A tyrosine sits in the middle of this binding site, with a methionine and leucines on one side and a cluster of acidic residues on the other. The mostly helical surface belongs to a bacterial addiction module antidote protein, and the binder is a helical minibinder of 78 residues.

Target sequence: MKLKSMHESLDSDLQDPEYVALYLNDALHEGSLEEFYLALRNVIRANQGMSQVADSTELGRESLYKALLESGNPQFSTVSKIVGALGLQISIEPVINAS

Starting binder: SFRLLIARYFRRKELVKGNEEGTIRTLENFKEELLSTDDRETLSAILEVLEAVEEETKSPRVKAKAREVIAVARRRLQ

All structures and outcomes here are computed rather than measured, with each change judged by how a model rates the predicted interface. Each trial mutates the parent sequence, meaning the best design so far. At the start, the binder's first helix lies along the site, while its third meets the target's N-terminal end.

## Trial 1

What does L4F/A7I/R8K/F10L do to the binder's first helix and its fit?

Result: The variant comes out far behind in the prediction. In the parent, binder L4 and A7 lie against target Y23, R8 pairs with target D26, and F10 touches target L3 and H7. Extra bulk beside Y23 may crowd the interface, but the variant has no reliable placement, so no single cause stands out.

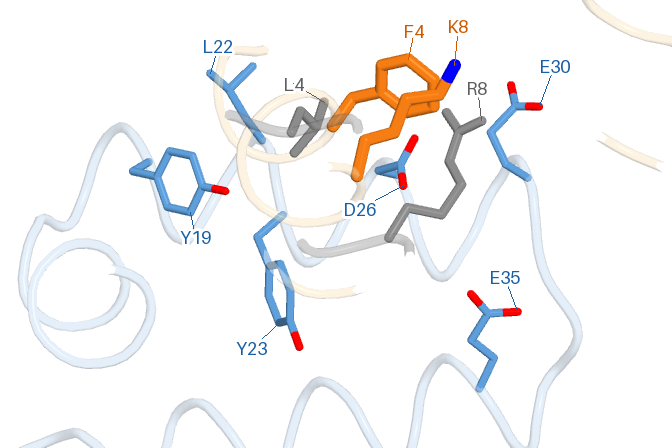
L4F and R8K, overlaid on the parent's pose near target Y19, Y23 and D26, with old side chains gray, new ones orange and target residues blue. The close-ups each come from a single predicted structure, whose polar contacts are dashed; some don't hold up in repeat predictions, and the text doesn't count them.

## Trial 2

How does the binder fare with F2Y/F10W/E56L?

Result: These mutations are predicted to impair binding severely. Binder F2 originally meets target M6, and E56 hydrogen-bonds to the backbone of target K2 and L3. Leucine cannot make those side-chain bonds, and tryptophan may be too large beside target L3 and H7. The model cannot place the variant with confidence.

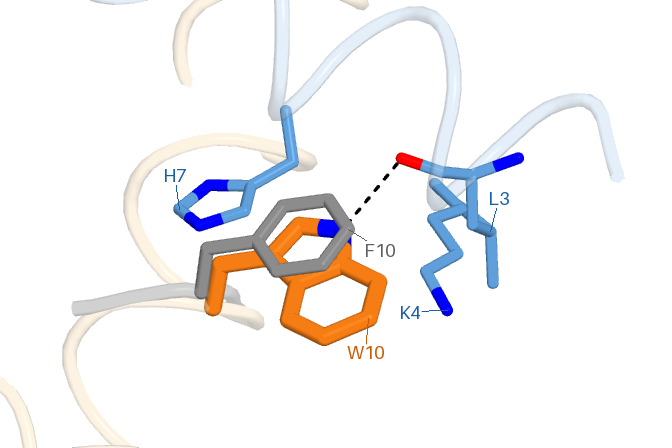
F10W beside target L3, K4 and H7.

## Trial 3

What happens with F10L/E56R, which shrinks one side chain and reverses another's charge?

Result: This pair falls far behind in the prediction, with no dependable pose. Both positions face target L3 in the parent. Arginine at binder position 56 would bring positive charge near target K2, a plausible penalty, though its effect cannot be separated from that of F10L.

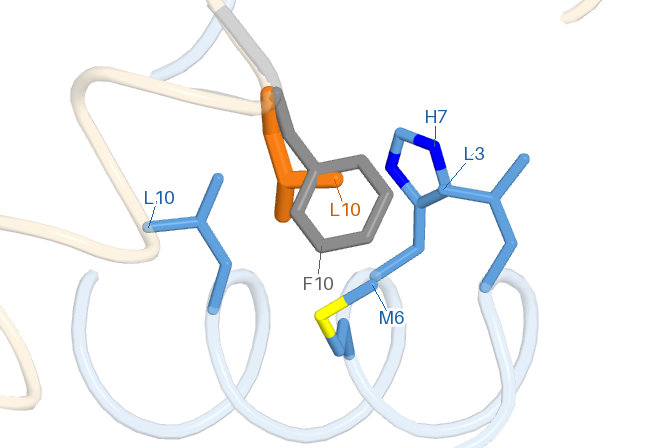
F10L among target L3, M6, H7 and L10.

## Trial 4

What follows from the aromatic substitutions L4Y/F10W/E14Y?

Result: Predicted binding is much poorer, and the pose is uncertain. Binder E14 had hydrogen-bonded to target N42 and paired with target R45, a salt bridge that tyrosine cannot form. Larger rings at positions 4 and 10 may also hold the helix away from the target.

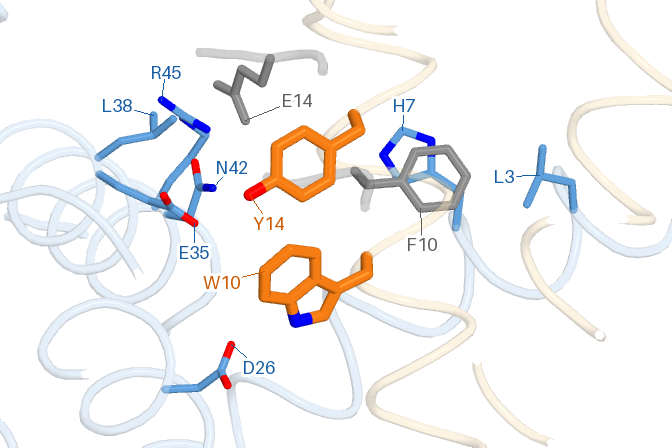
F10W and E14Y, overlaid on the parent's pose near target L3, H7, L38, N42 and R45.

## Trial 5

Does L4K/R8S/E48W help or hurt?

Result: The combination is predicted to impair binding greatly. Lysine puts a charge where binder L4 nestles among target Y19, L22 and Y23. The other mutations remove the charges that pair binder R8 with target D26 and binder E48 with target K2. Without a trustworthy pose, their shares of the loss are unknown.

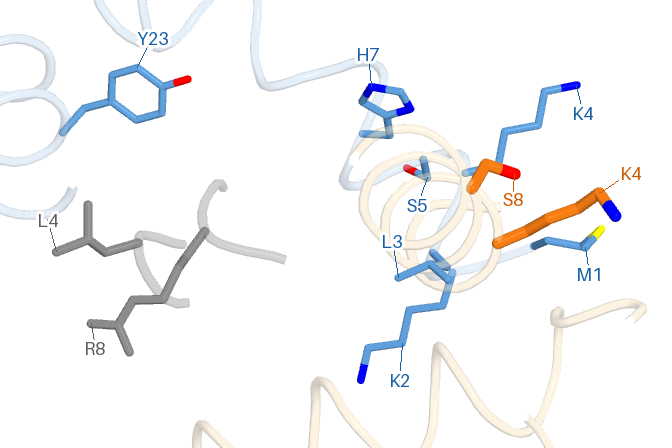
L4K and R8S, overlaid on the parent's pose, with target M1 through H7 in part and Y23 drawn.

## Trial 6

What comes of F2V/V69A, two smaller side chains at opposite ends of the binder?

Result: The variant comes out ahead in the prediction and becomes the parent sequence. Binder V2 touches target M1, where F2 touched M6, and binder I6 gains contact with target L3. Position 69, in the fourth helix, makes no lasting target contact either way. Removing the ring may let the target's N-terminal end settle closer, but V69A could also contribute indirectly.

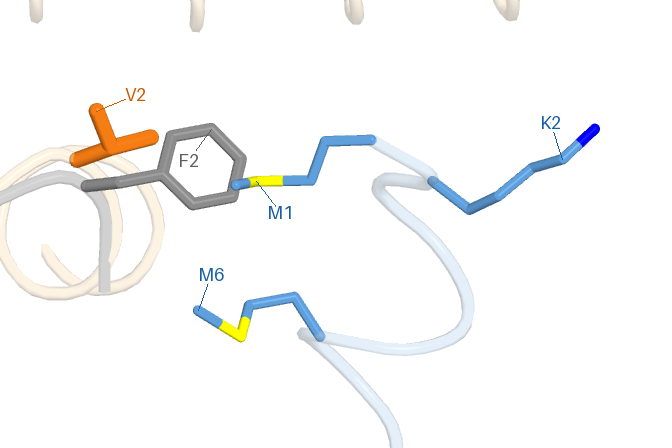
F2V near target M1, K2 and M6.

## Trial 7

How does R3Y/A7S compare with the new parent?

Result: It lands far behind in the prediction and has no settled position on the target. Tyrosine gives up the salt bridge from binder R3 to target D13. Serine adds a hydroxyl where binder A7 rests against the ring of target Y23, and tends to favor helices less than alanine. Either could matter.

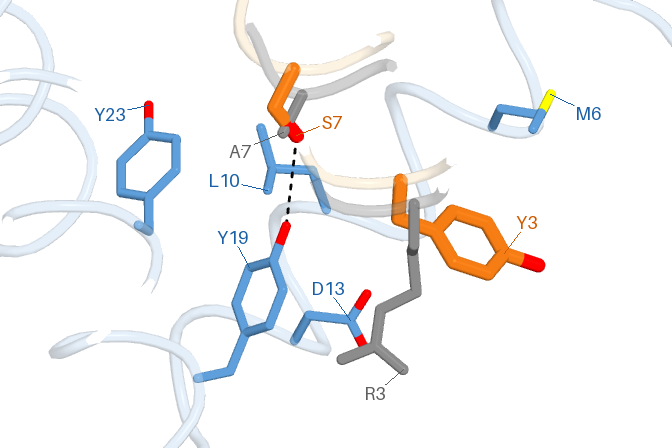
R3Y and A7S near target D13, Y19 and Y23.

## Trial 8

What is the effect of E14Q/L15V/K17E, around the end of the first helix?

Result: Together they are predicted to impair binding sharply, leaving the pose unresolved. In the parent, binder E14 touches target L38, L15 lies across target E34, E35 and L38, and loop residue K17 makes no persistent contact. The interface substitutions are modest, and these contacts do not explain so large a drop.

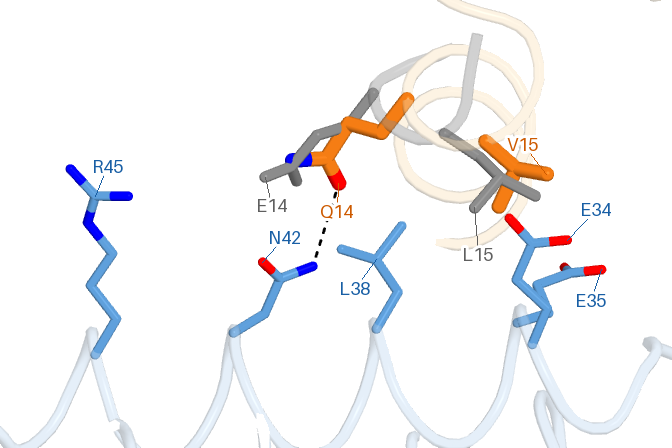
L15V and E14Q near target E34, E35, L38, N42 and R45.

## Trial 9

Where does R3Q/F10Y/R11L/E14Q leave the design?

Result: The prediction puts it far behind, without a credible pose. Binder R11 had run along target Y23, A27, L38 and A39 while pairing with D26 and E35. Leucine keeps the hydrocarbon character but loses the reach and charge. R3Q also surrenders the salt bridge to target D13, so lost charge pairing is a reasonable, unisolated explanation.

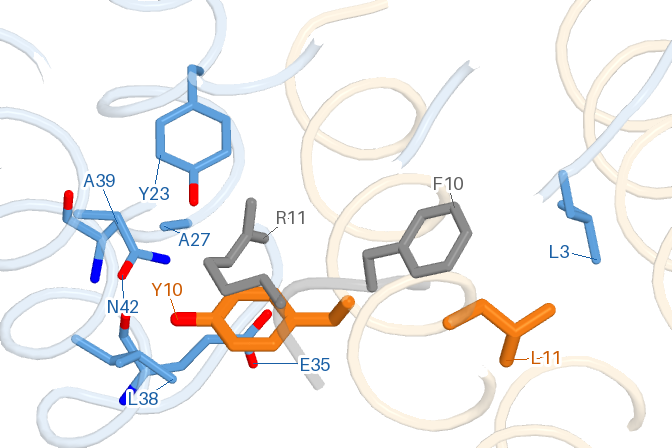
F10Y and R11L, overlaid on the parent's pose near target L3, Y23, E35 and L38.

## Trial 10

How does the prediction respond to F10L/E14Q/F30A/E56D?

Result: This set is predicted to improve binding, and all its mutations carry forward. Binder L10 meets target M6, H7 and L10, whereas F10 met L3 and H7. Q14 keeps target L38 and adds a hydrogen bond to N42. D56 still touches target L3 but loses its backbone hydrogen bond and the K2 contact, while position 30 stays off the interface.

Elsewhere, binder Y9 gains target M6 and V49 gains M1, though L4 loses Y19, L22 and Y23. Flexible leucine may suit the hydrophobic patch better than a rigid ring. Yet F10L and E14Q both appeared in earlier losing variants, so their context evidently matters.

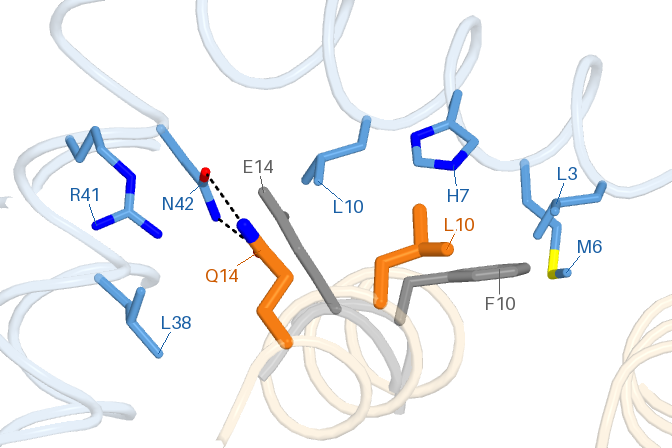
F10L and E14Q with target M6, H7, L10, L38 and N42.

## Trial 11

What does L15V/K17E/E48V do in this background?

Result: It moves ahead in the prediction and becomes the parent sequence. Binder V48 rests against target M6, where E48 only grazed M1, and a nonpolar side chain plausibly suits methionine. V15 keeps target E34, E35 and L38, and E17 makes no stable contact. Binder L4 regains target Y19, L22 and Y23, while I6 and Y9 let go of M6. L15V and K17E were part of the loss in trial 8, so neither is harmful in every setting.

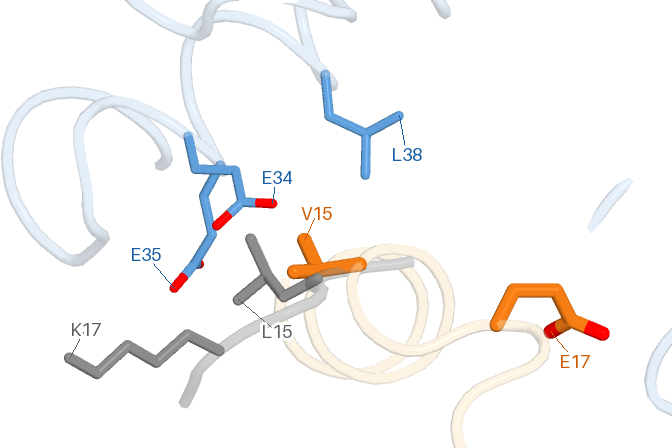
L15V and K17E with target E34, E35 and L38.

## Trial 12

What happens when R8W/V15T/V48I is introduced?

Result: Predicted binding suffers heavily, and no reliable pose emerges. Tryptophan removes the salt bridge from binder R8 to target D26. Threonine resembles valine in shape but brings a hydroxyl toward target L38, and isoleucine adds bulk beside target M6. The lost charge is a plausible cause, though not a demonstrated one.

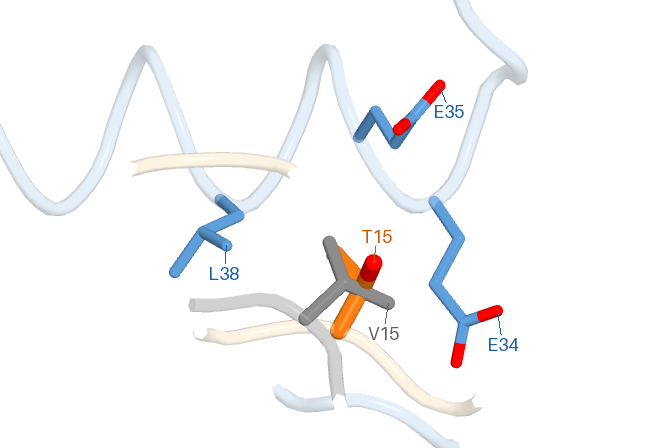
V15T beside target E34, E35 and L38.

## Trial 13

How does L10V/A52V/E55T fare?

Result: It comes out far behind in the prediction. Binder V10 keeps target M6 but no longer reaches H7. V52 still touches target L3, and T55 loses a faint contact with target M1 and K2. Binder V48 also loses M6, and D56 loses L3. A shorter residue at 10 and a bulkier one at 52 may together loosen this hydrophobic cluster.

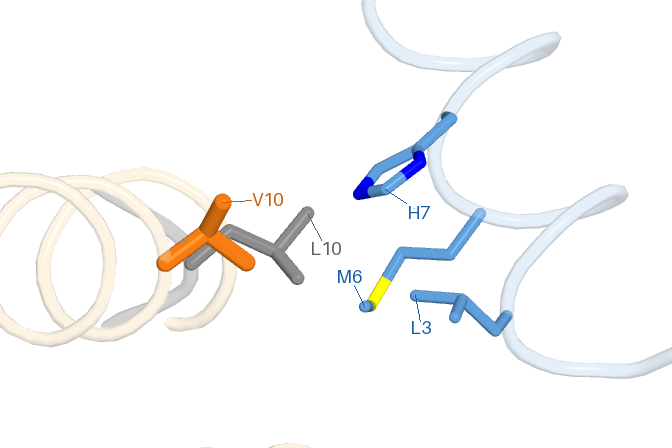
L10V near target L3, M6 and H7.

## Trial 14

What is the outcome of R3P/R12Q/V49G/A52L?

Result: The variant is predicted to bind far less well, and its placement is uncertain. Binder R3 can no longer pair with target D13, nor R12 with target E35. Proline and glycine can also destabilize helices, and leucine may crowd the spot where binder A52 meets target L3.

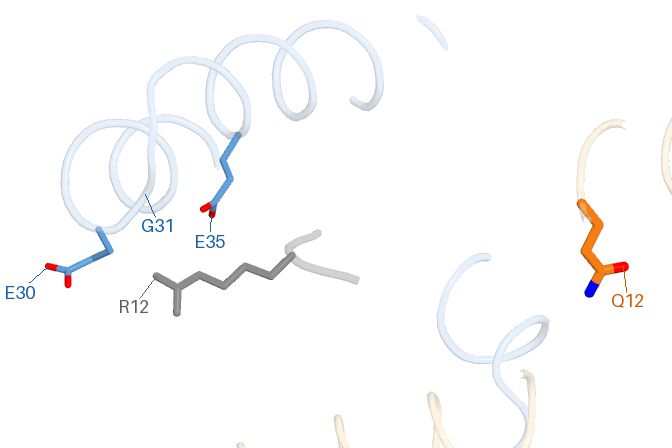
R12Q, overlaid on the parent's pose near target E30, G31 and E35.

## Trial 15

Is R3I/L10H a gain or a loss?

Result: It is a large loss in the prediction, with no convincing pose. Binder R3 had a salt bridge to target D13 and a backbone hydrogen bond with Y19, and isoleucine cannot supply the charge. Histidine puts a polar ring where binder L10 met target M6 and H7, which may suit that patch poorly.

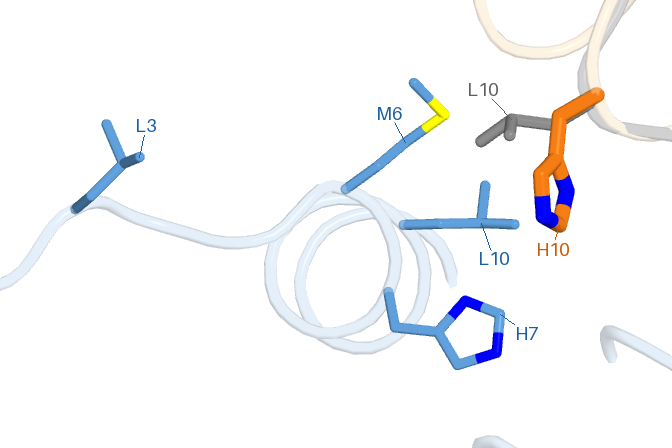
L10H among target L3, M6, H7 and L10.

## Trial 16

What does A7I/L10M/E55G bring?

Result: These mutations are predicted to impair binding greatly, and the model finds no firm placement. Isoleucine again enlarges the binder residue facing target Y23, as in trial 1, hinting that space there is tight. Methionine changes the shape presented to target M6 and H7, and glycine may weaken the binder's third helix.

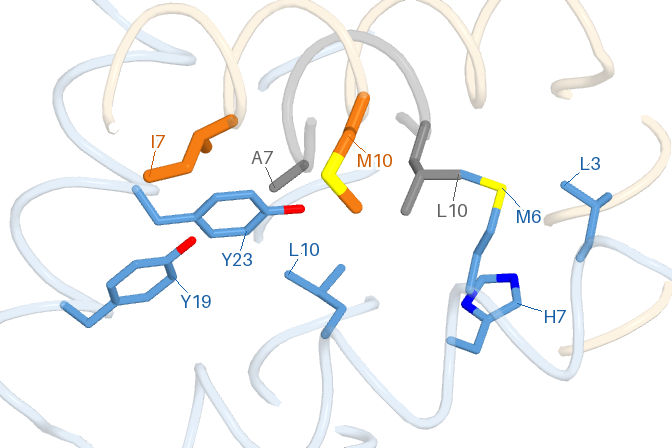
A7I and L10M near target M6, H7, Y19 and Y23.

## Trial 17

How does R12N/Q14R/A52T compare with the parent sequence?

Result: It trails far behind in the prediction. Binder N12 only brushes target E35, losing the salt bridge and the hydrogen bond to the E30 backbone. R14 keeps target L38 and N42 but sits near the like charge of R45. T52 trades target L3 for K2, M6 and a hydrogen bond to the M1 backbone. Binder L4 loses target Y19, L22 and Y23, while I6 and Y9 regain M6. Poorer charge matching probably contributes.

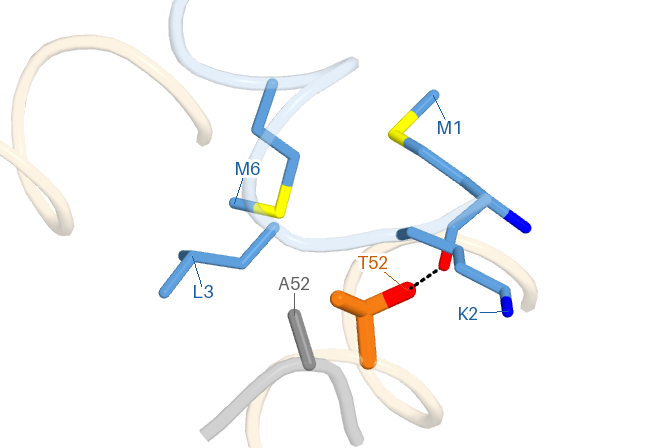
A52T near target M1, K2, L3 and M6.

## Trial 18

What changes with K13F/R25A/D39S/V48L?

Result: The variant comes out about level in the prediction, so the parent stays. Binder positions 25 and 39 are off the interface, and F13 loses only a marginal contact with target L3. L48 merely skims target M6, and R12 lies less closely against target E35. New contacts from the binder's third helix to target K2 and L3 may compensate.

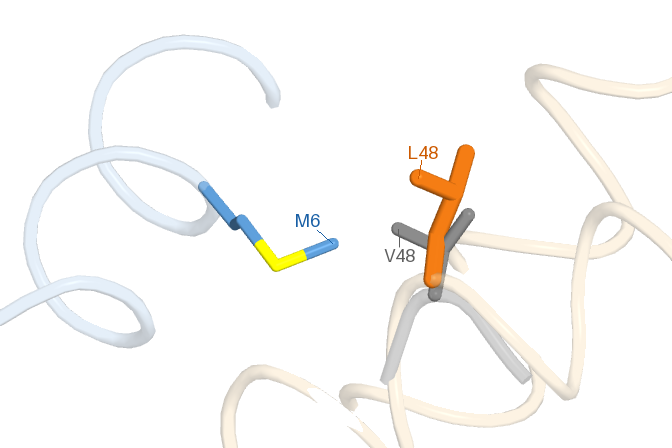
V48L beside target M6.

## Trial 19

What is predicted for R3L/L4H/R8F/V49A?

Result: The design drops far behind in the prediction and cannot be positioned reliably. It gives up the salt bridges from binder R3 and R8 to target D13 and D26, and puts polar histidine against target Y19, L22 and Y23. Binder V49 had only a slight contact with target M6, so the first-helix mutations are the likelier causes.

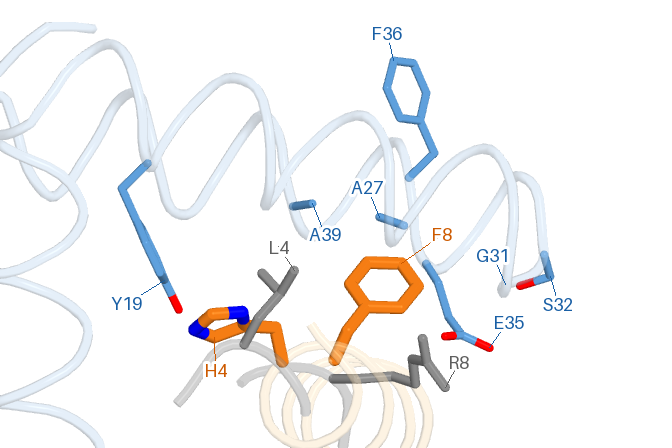
L4H and R8F, overlaid on the parent's pose, with target Y19, A27, E35 and A39 among the residues drawn.

## What the target wants

The best design is that of trial 11, carrying F2V/F10L/E14Q/L15V/K17E/F30A/E48V/E56D/V69A. It comes out far ahead of the start in the prediction, with a confidently modelled interface.

Final binder: SVRLLIARYLRRKQVVEGNEEGTIRTLENAKEELLSTDDRETLSAILVVLEAVEEDTKSPRVKAKAREAIAVARRRLQ

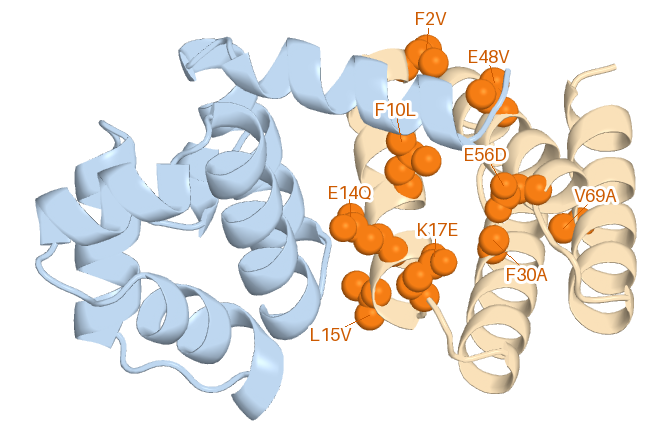
The final complex, with the target pale blue, the binder pale orange and side chains that differ from the start as orange spheres.

Because every trial combines mutations, the preferences at individual positions are inferences. The predictions favor a first helix with arginines facing the target's acids: binder R3 at D13, R8 at D26, R11 at D26 and E35, and R12 at E35. They also favor binder L4 and small A7 against target Y23, with neutral Q14 reaching target N42 and V15 beside L38.

At the target's N-terminal end, they favor modest nonpolar side chains: binder L10 against M6 and H7, V48 against M6, and A52 against L3, with acidic D56 alongside. Variants fare poorly in the prediction when they remove those arginines, enlarge positions 7 or 52, put bulky or polar residues at 4 or 10, or place positive charge at 14 or 56, near target R45 and K2.